Editing a minibinder against an HNH domain-containing protein

The target is an HNH domain-containing protein from Alteromonadales, possibly a single domain of it.

Target sequence: MSALRDELLYPELEDFDECPYCGIGEPTTLDHYLPKEEFPEFSVLSTNLIPVCGVCNSNYKGRIWIKNGNRLFLHTYYDQFPDEYLLEASVTVTNKVVINFSTIFVAAEPYFCNIFNHHFDKLCLNKRYKRKASAEIIRKRRSLERVYRRNNSANDISNFLREEANGLEIDYSKIIGKLFYIELCQTQ

Starting binder sequence: DDDDDDDDSPERRRRRKFREARRKGFGSLDVLLGQVLFQLRAKFLGATTAEEQERAAKAVFRFAEDDD

This is the structural model for those sequences.
Amino acid sequence: MSALRDELLYPELEDFDECPYCGIGEPTTLDHYLPKEEFPEFSVLSTNLIPVCGVCNSNYKGRIWIKNGNRLFLHTYYDQFPDEYLLEASVTVTNKVVINFSTIFVAAEPYFCNIFNHHFDKLCLNKRYKRKASAEIIRKRRSLERVYRRNNSANDISNFLREEANGLEIDYSKIIGKLFYIELCQTQ
Amino acid sequence: DDDDDDDDSPERRRRRKFREARRKGFGSLDVLLGQVLFQLRAKFLGATTAEEQERAAKAVFRFAEDDD
């Protein structure tokens, strides 16, 4: 167990990754996907041991994995993310900025999406992702204010936000069309 | 696929594949933040009057002041 634990939690640097459940936490714990209290026969099986962050493991998943015959969490080793856009952000600006994240149901992948929806809900990923996005806006607030106040220019803010988003190393190929449509709808 | 290391354990290969697919889809912080920044950008492009622009700017500048 100790050698297996070390292999799973402390891989070589090039094999390091973020928590497979949330994508934002550090995987410092081992989740028994099937809880060891109910399934002691799987307690040392490597495919039942998933490196995840402590928040996902202790605060949200705990000992649950299934309810009424429906799996509640993705299995990192056996479930496969489809090559589809599965999350979307919604940003509303009125007297304040409101950010929400939600899942997209892909009709071609109903089994995966049903589990992913439970996974997203049970791990409180909307709330946890909103906190990360909020922190990013807070960090940029002073720069955004400076850029806007120079000329009171919405275009200057738009260019700044575009450059900040482009500085993130992500593959926009699947989402560029959707984000472009959102821009057209907002400009009327 | 062609870049997979066949010497890895099956679990390590599955974790790497899952992570790569999630990062491209929606499991990475950068993807989530990029979406928010692009949509926030769209709100400023949609503000056609000085009053709309000022309201949107104040909503962003006061974002942290309403932190709950």

Every structure and outcome here comes from a computer prediction and its scoring of the interface, with no experiment to confirm it.

We begin with the binder edits F61->S + A64->M. F61 rests on the target's L144, E145 and Y148, and A64 on its I138. The variant is a predicted loss, so the starting design remains our incumbent, the best so far. The binder cannot be placed reliably, leaving no contacts to explain why.

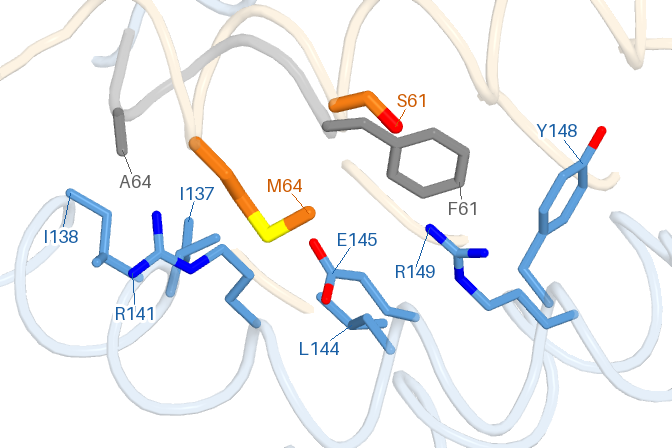
F61->S + A64->M near target I138, L144 and Y148, with old side chains gray, new ones orange and target residues blue. Each close-up shows one of several predicted models, with close polar atoms joined by dashes; some don't hold up in repeat predictions, and the text doesn't count them.

Next comes F38->I + K43->H + F44->L, in the binder's third helix. F38 touches target A165, K43 touches V93, and F44 meets A154, I157 and L161. This variant is superior by the score and becomes the incumbent. I38 reaches target Y172 and I176, H43 hydrogen-bonds to the V91 backbone, and L44 meets I157 and S158. Either the bond or the repacking could be helping.

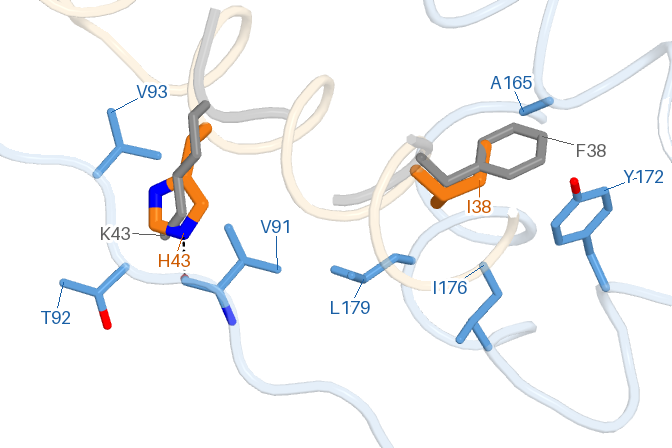
F38->I + K43->H beside target V91, V93, A165 and Y172.

In R12->T + F63->L, R12 starts out salt-bridged to target D15, while F63 lies against V97, I99, S134 and I137. The predicted loss is large. The binder shifts, T12 finds no lasting partner, and L63 keeps only target V97 and I137. Both the missing bridge and the thinner packing may matter.

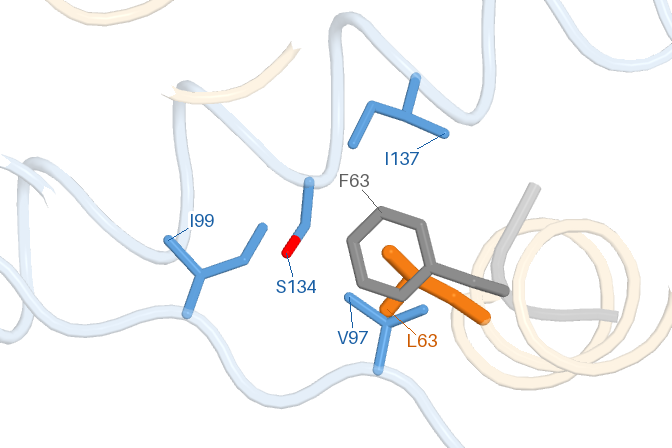
F63->L among target V97, I99, S134 and I137.

Now take R19->Q + R22->F + R41->A. R19 bonds to the backbone of target D15, R22 pairs with D17 and E18, and R41 bonds to S158 close to R162. The result is expected to be a stronger binder, and we keep it. Q19 bonds to the target's E18 backbone, F22 covers Y21, C22, G23 and F81, and A41 still holds S158. Aromatic packing and relief of charge repulsion are both plausible reasons.

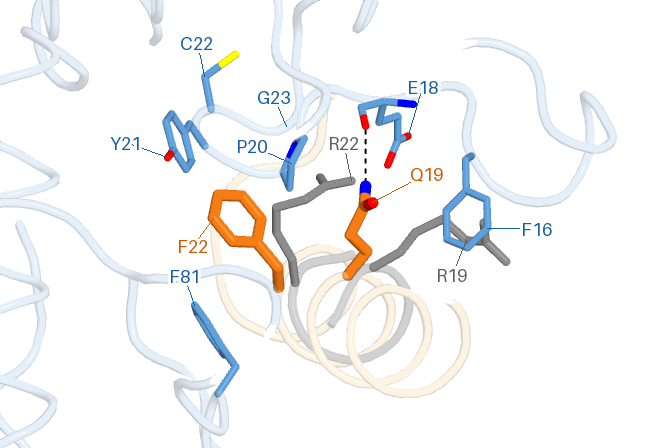
R19->Q + R22->F near target E18, P20, Y21 and F81.

What about L33->F + L44->F + A59->S? L33 contacts target E136 and L168, L44 contacts I157 and S158, and A59 contacts N95 and K96. The variant is far inferior by the score. F33 adds target A133, I137 and K140, F44 recovers its original partners, and S59 bonds to the T94 backbone. These contacts do not explain the drop.

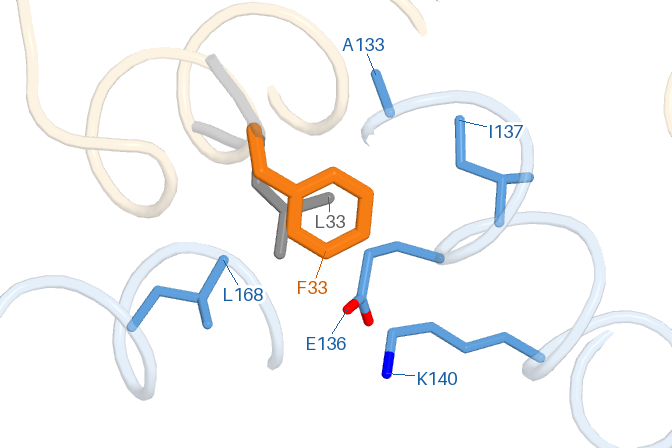
L33->F beside target A133, E136, I137 and K140.

With L32->I + A64->L, we change a leucine against target F101 and Y129 and an alanine against I138 and R141. We get a predicted gain, and both edits join the incumbent. I32 keeps the same partners, while L64 extends to target I137 and L144. Fuller hydrophobic coverage may help, though neither edit is tested alone.

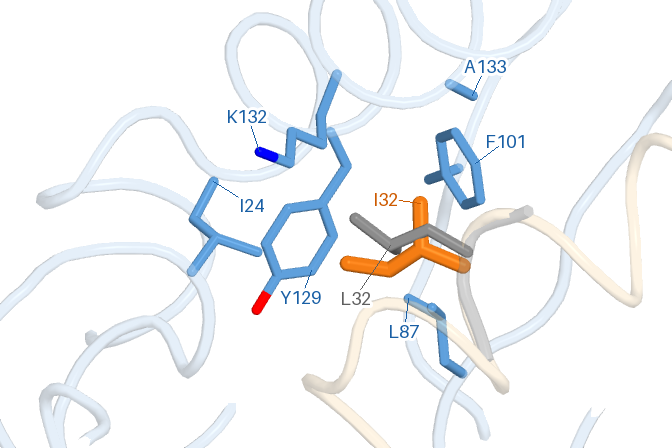
L32->I next to target F101 and Y129.

Consider A21->D + I38->R. A21 sits on target F81, and I38 among R162, A165, Y172 and I182. This is expected to be a much weaker binder. D21 stays on the target's F81 ring, while R38 keeps A165 and bonds to N166. Placing charge against nonpolar surface may be costly at either site.

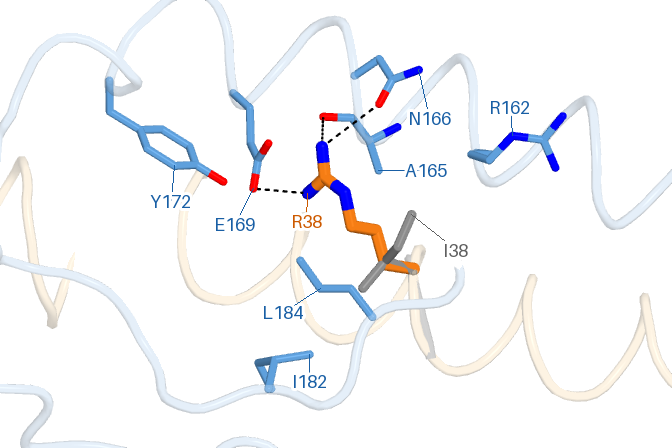
I38->R near target R162, A165, N166 and Y172.

We turn to R15->L + G34->R + D67->G. R15 lies on target P51, T76 and Y77, G34 grazes A165, L168 and Y172, and D67 has no regular partner. By the score, the variant is inferior. L15 adds target P20, R34 bonds to A165 and Y172, and G67 brushes I138. Binder R14, however, loses its bond to target Y77, so the new contacts may come at the expense of existing ones.

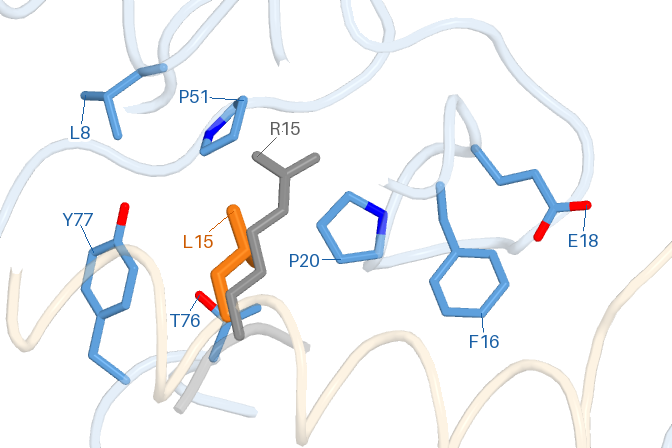
R15->L beside target P20, P51, T76 and Y77.

I38->R + F63->W revisits the isoleucine near target A165 and Y172 and the ring on V97, I99, S134 and I137. Predicted binding is about unchanged, and the incumbent stays. R38 again bonds to target N166, and W63 preserves the ring's contacts. That casts suspicion on A21->D in the earlier pair, unless tryptophan offsets a cost of arginine here.

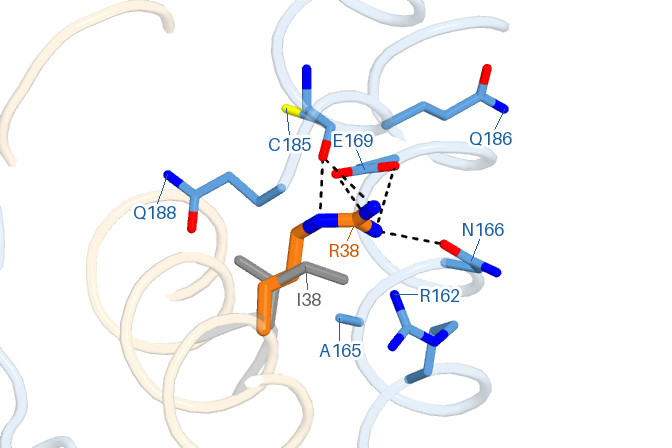
I38->R with target R162, A165, N166 and C185.

Now for F26->Q + E65->V. The binder's loop residue F26 nestles among target F81, L86, L87, F116, F120, L125 and Y129, while E65 skims R141. The outcome is a predicted loss. Q26 bonds to the backbone of target E84 and L86 but leaves most of that cluster, and V65 remains peripheral. Polar bonds probably cannot replace the ring's packing.

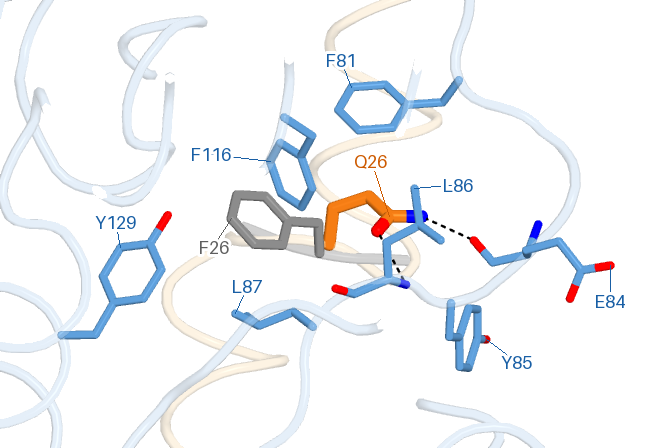
F26->Q among target F81, E84, L86 and F116.

F26->L + Q53->E + F63->L changes that same ring, a glutamine on target A154, and the ring beside target V97 and I99. A large predicted loss follows. L26 falls short of target F120, L125 and Y129, and L63 of I99 and S134, although E53 bonds to the A154 backbone. Leucine may be too small for one or both aromatic sites.

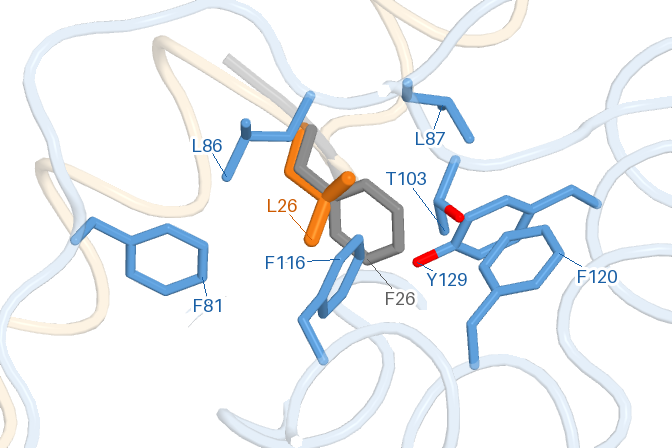
F26->L among target L87, F116, F120 and Y129.

In Q19->E + F26->Q, Q19 initially bonds to the backbone of target E18, and F26 fills its hydrophobic cluster. We expect a weaker binder from this pair. E19 loses the bond, as a carboxylate has no hydrogen to donate, and Q26 again trades packing for backbone bonds. Either change could account for it.

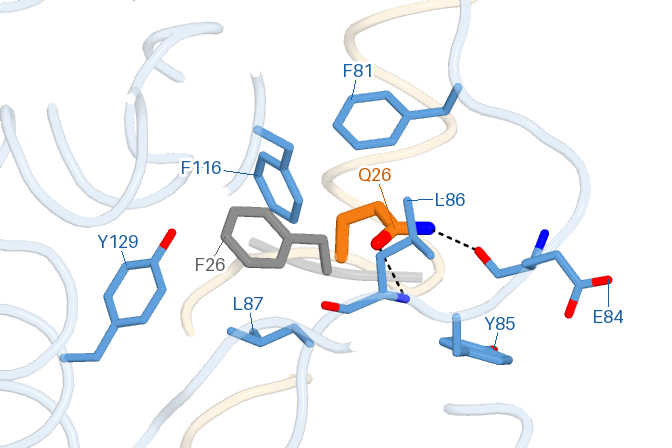
F26->Q beside target F81, E84 and L86.

Then there is R12->Q + G25->K + L33->V. R12 grazes target P11, G25 bonds backbone to backbone with L86, and L33 touches E136, I137 and L168. The score is essentially level, so the incumbent stands. Q12 brushes target F16, V33 keeps E136 and L168, and K25 retains the bond, presumably because it needs no particular side chain.

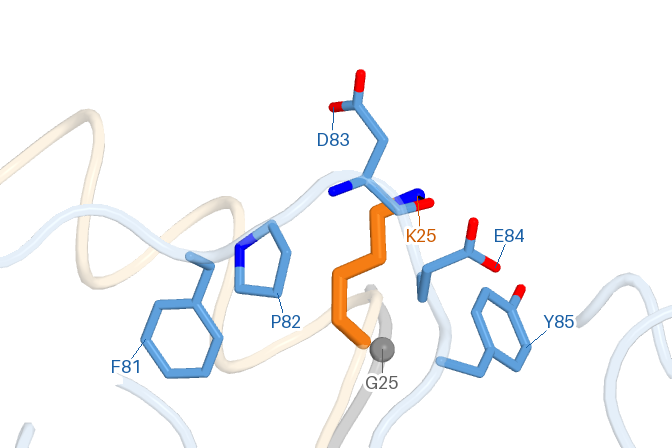
G25->K near target F81, P82 and E84.

Take L33->M + Q35->I + R55->L. L33 sits by target E136 and L168, Q35 bonds to the backbone of L87 and A89, and R55 hardly reaches T94. This variant is inferior by the score. M33 swaps target L168 for A133, L55 stays marginal, and I35 packs more widely but cannot make those bonds. Leaving the target's strand without its polar partner may be the cost.

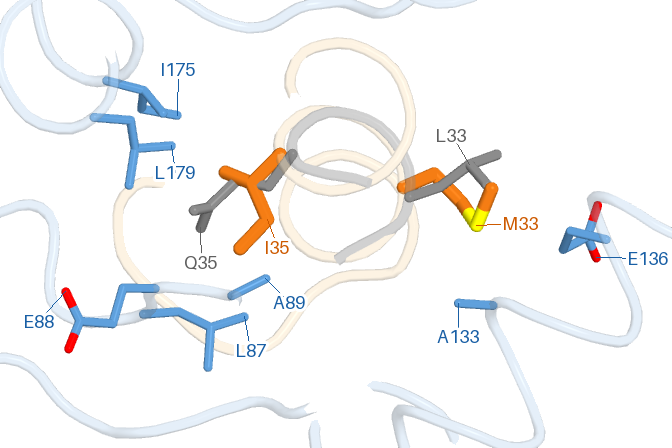
L33->M + Q35->I near target L87, A89, A133 and E136.

In R15->F + F18->W + L45->P, R15 touches target P51, T76 and Y77, F18 touches P20, L74, T76, D79 and F81, and L45 touches C185. The prediction is a loss. F15 exchanges target T76 for P20, W18 keeps its partners and adds a bond to the P20 backbone, and P45 meets S158. Proline may disturb the third helix, though the contacts do not settle it.

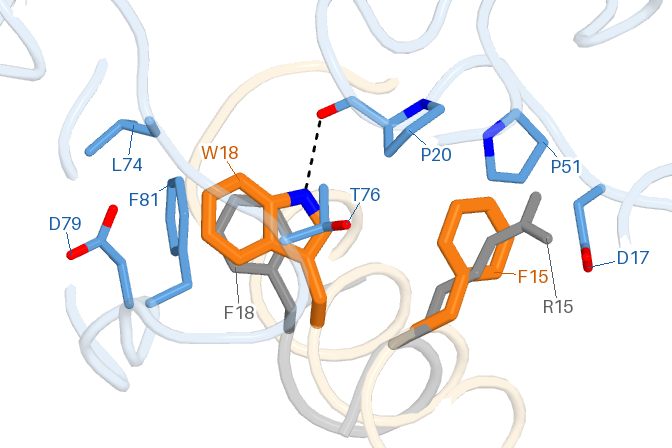
R15->F + F18->W beside target P20, P51, T76 and F81.

How about G27->N + D30->G? G27 lightly contacts target C22, G23 and Y129, while D30 leans on L168 and bonds to the E169 backbone. A far weaker binder is expected. N27 has no stable contact, and G30 only skims target L168 and I170. Besides the lost bond, removing glycine from a loop and adding it to a helix may both unsettle the binder.

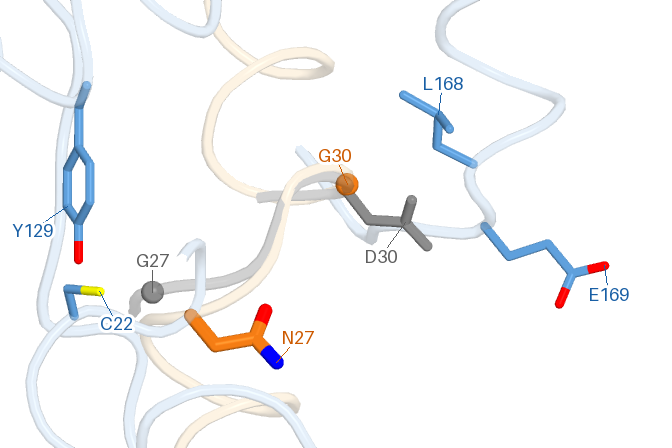
G27->N + D30->G near target C22, Y129, L168 and E169.

With F18->M + L45->I + D67->Y, we alter the ring by target P20 and L74, the leucine on target C185, and an unengaged aspartate. The variant scores as inferior. I45 finds target N155 and S158, and Y67 finds I138, but M18 retains only T76 and F81. The lost aromatic coverage may outweigh the additions.

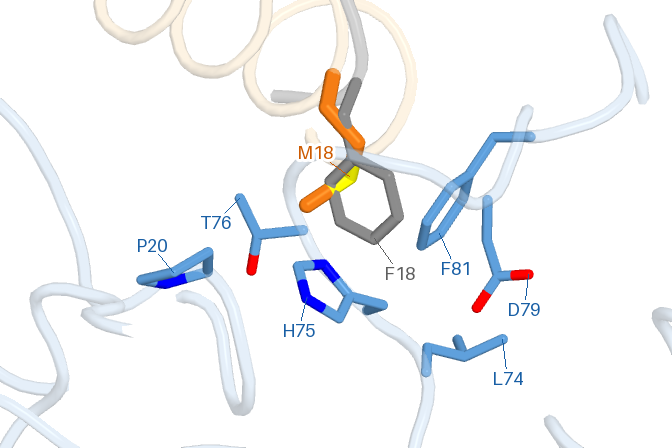
F18->M among target P20, L74, T76 and F81.

The best design overall carries R19->Q + R22->F + L32->I + F38->I + R41->A + K43->H + F44->L + A64->L. Its interface is confidently modelled, and it is expected to be a much stronger binder than the start.

Final sequence: DDDDDDDDSPERRRRRKFQEAFRKGFGSLDVILGQVLIQLAAHLLGATTAEEQERAAKAVFRFLEDDD

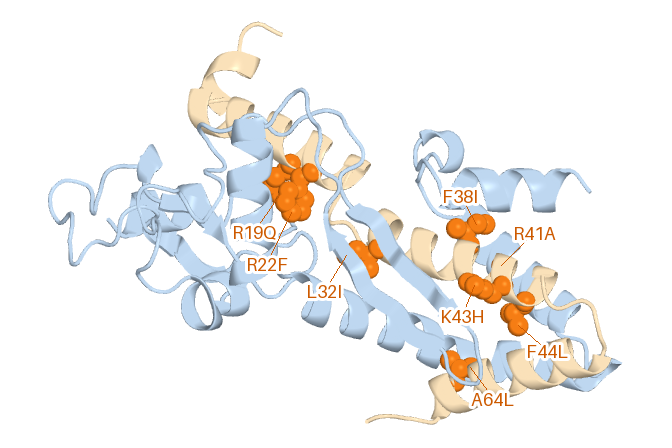
The final complex, with the target pale blue, the binder pale orange and side chains changed from the start as orange spheres.

So what does this target want? Bearing in mind that the edits come in groups, the predictions favor aromatic side chains at binder positions 18 and 22 around target P20 and F81, at 26 in the cluster around target F116, and at 61 and 63 against target Y148 and I99 respectively. They favor aliphatic packing from binder I32, I38, L44 and L64, and small uncharged residues at 21 and 41. Polar side chains seem most useful where they bond to the target's backbone, as binder Q19, D30, Q35 and H43 do.

The predictions disfavor variants that shrink those aromatic anchors, remove those backbone bonds, put aspartate against target F81, or bring glycine or proline into the binder's third helix. Extra contacts alone do not guarantee a predicted gain.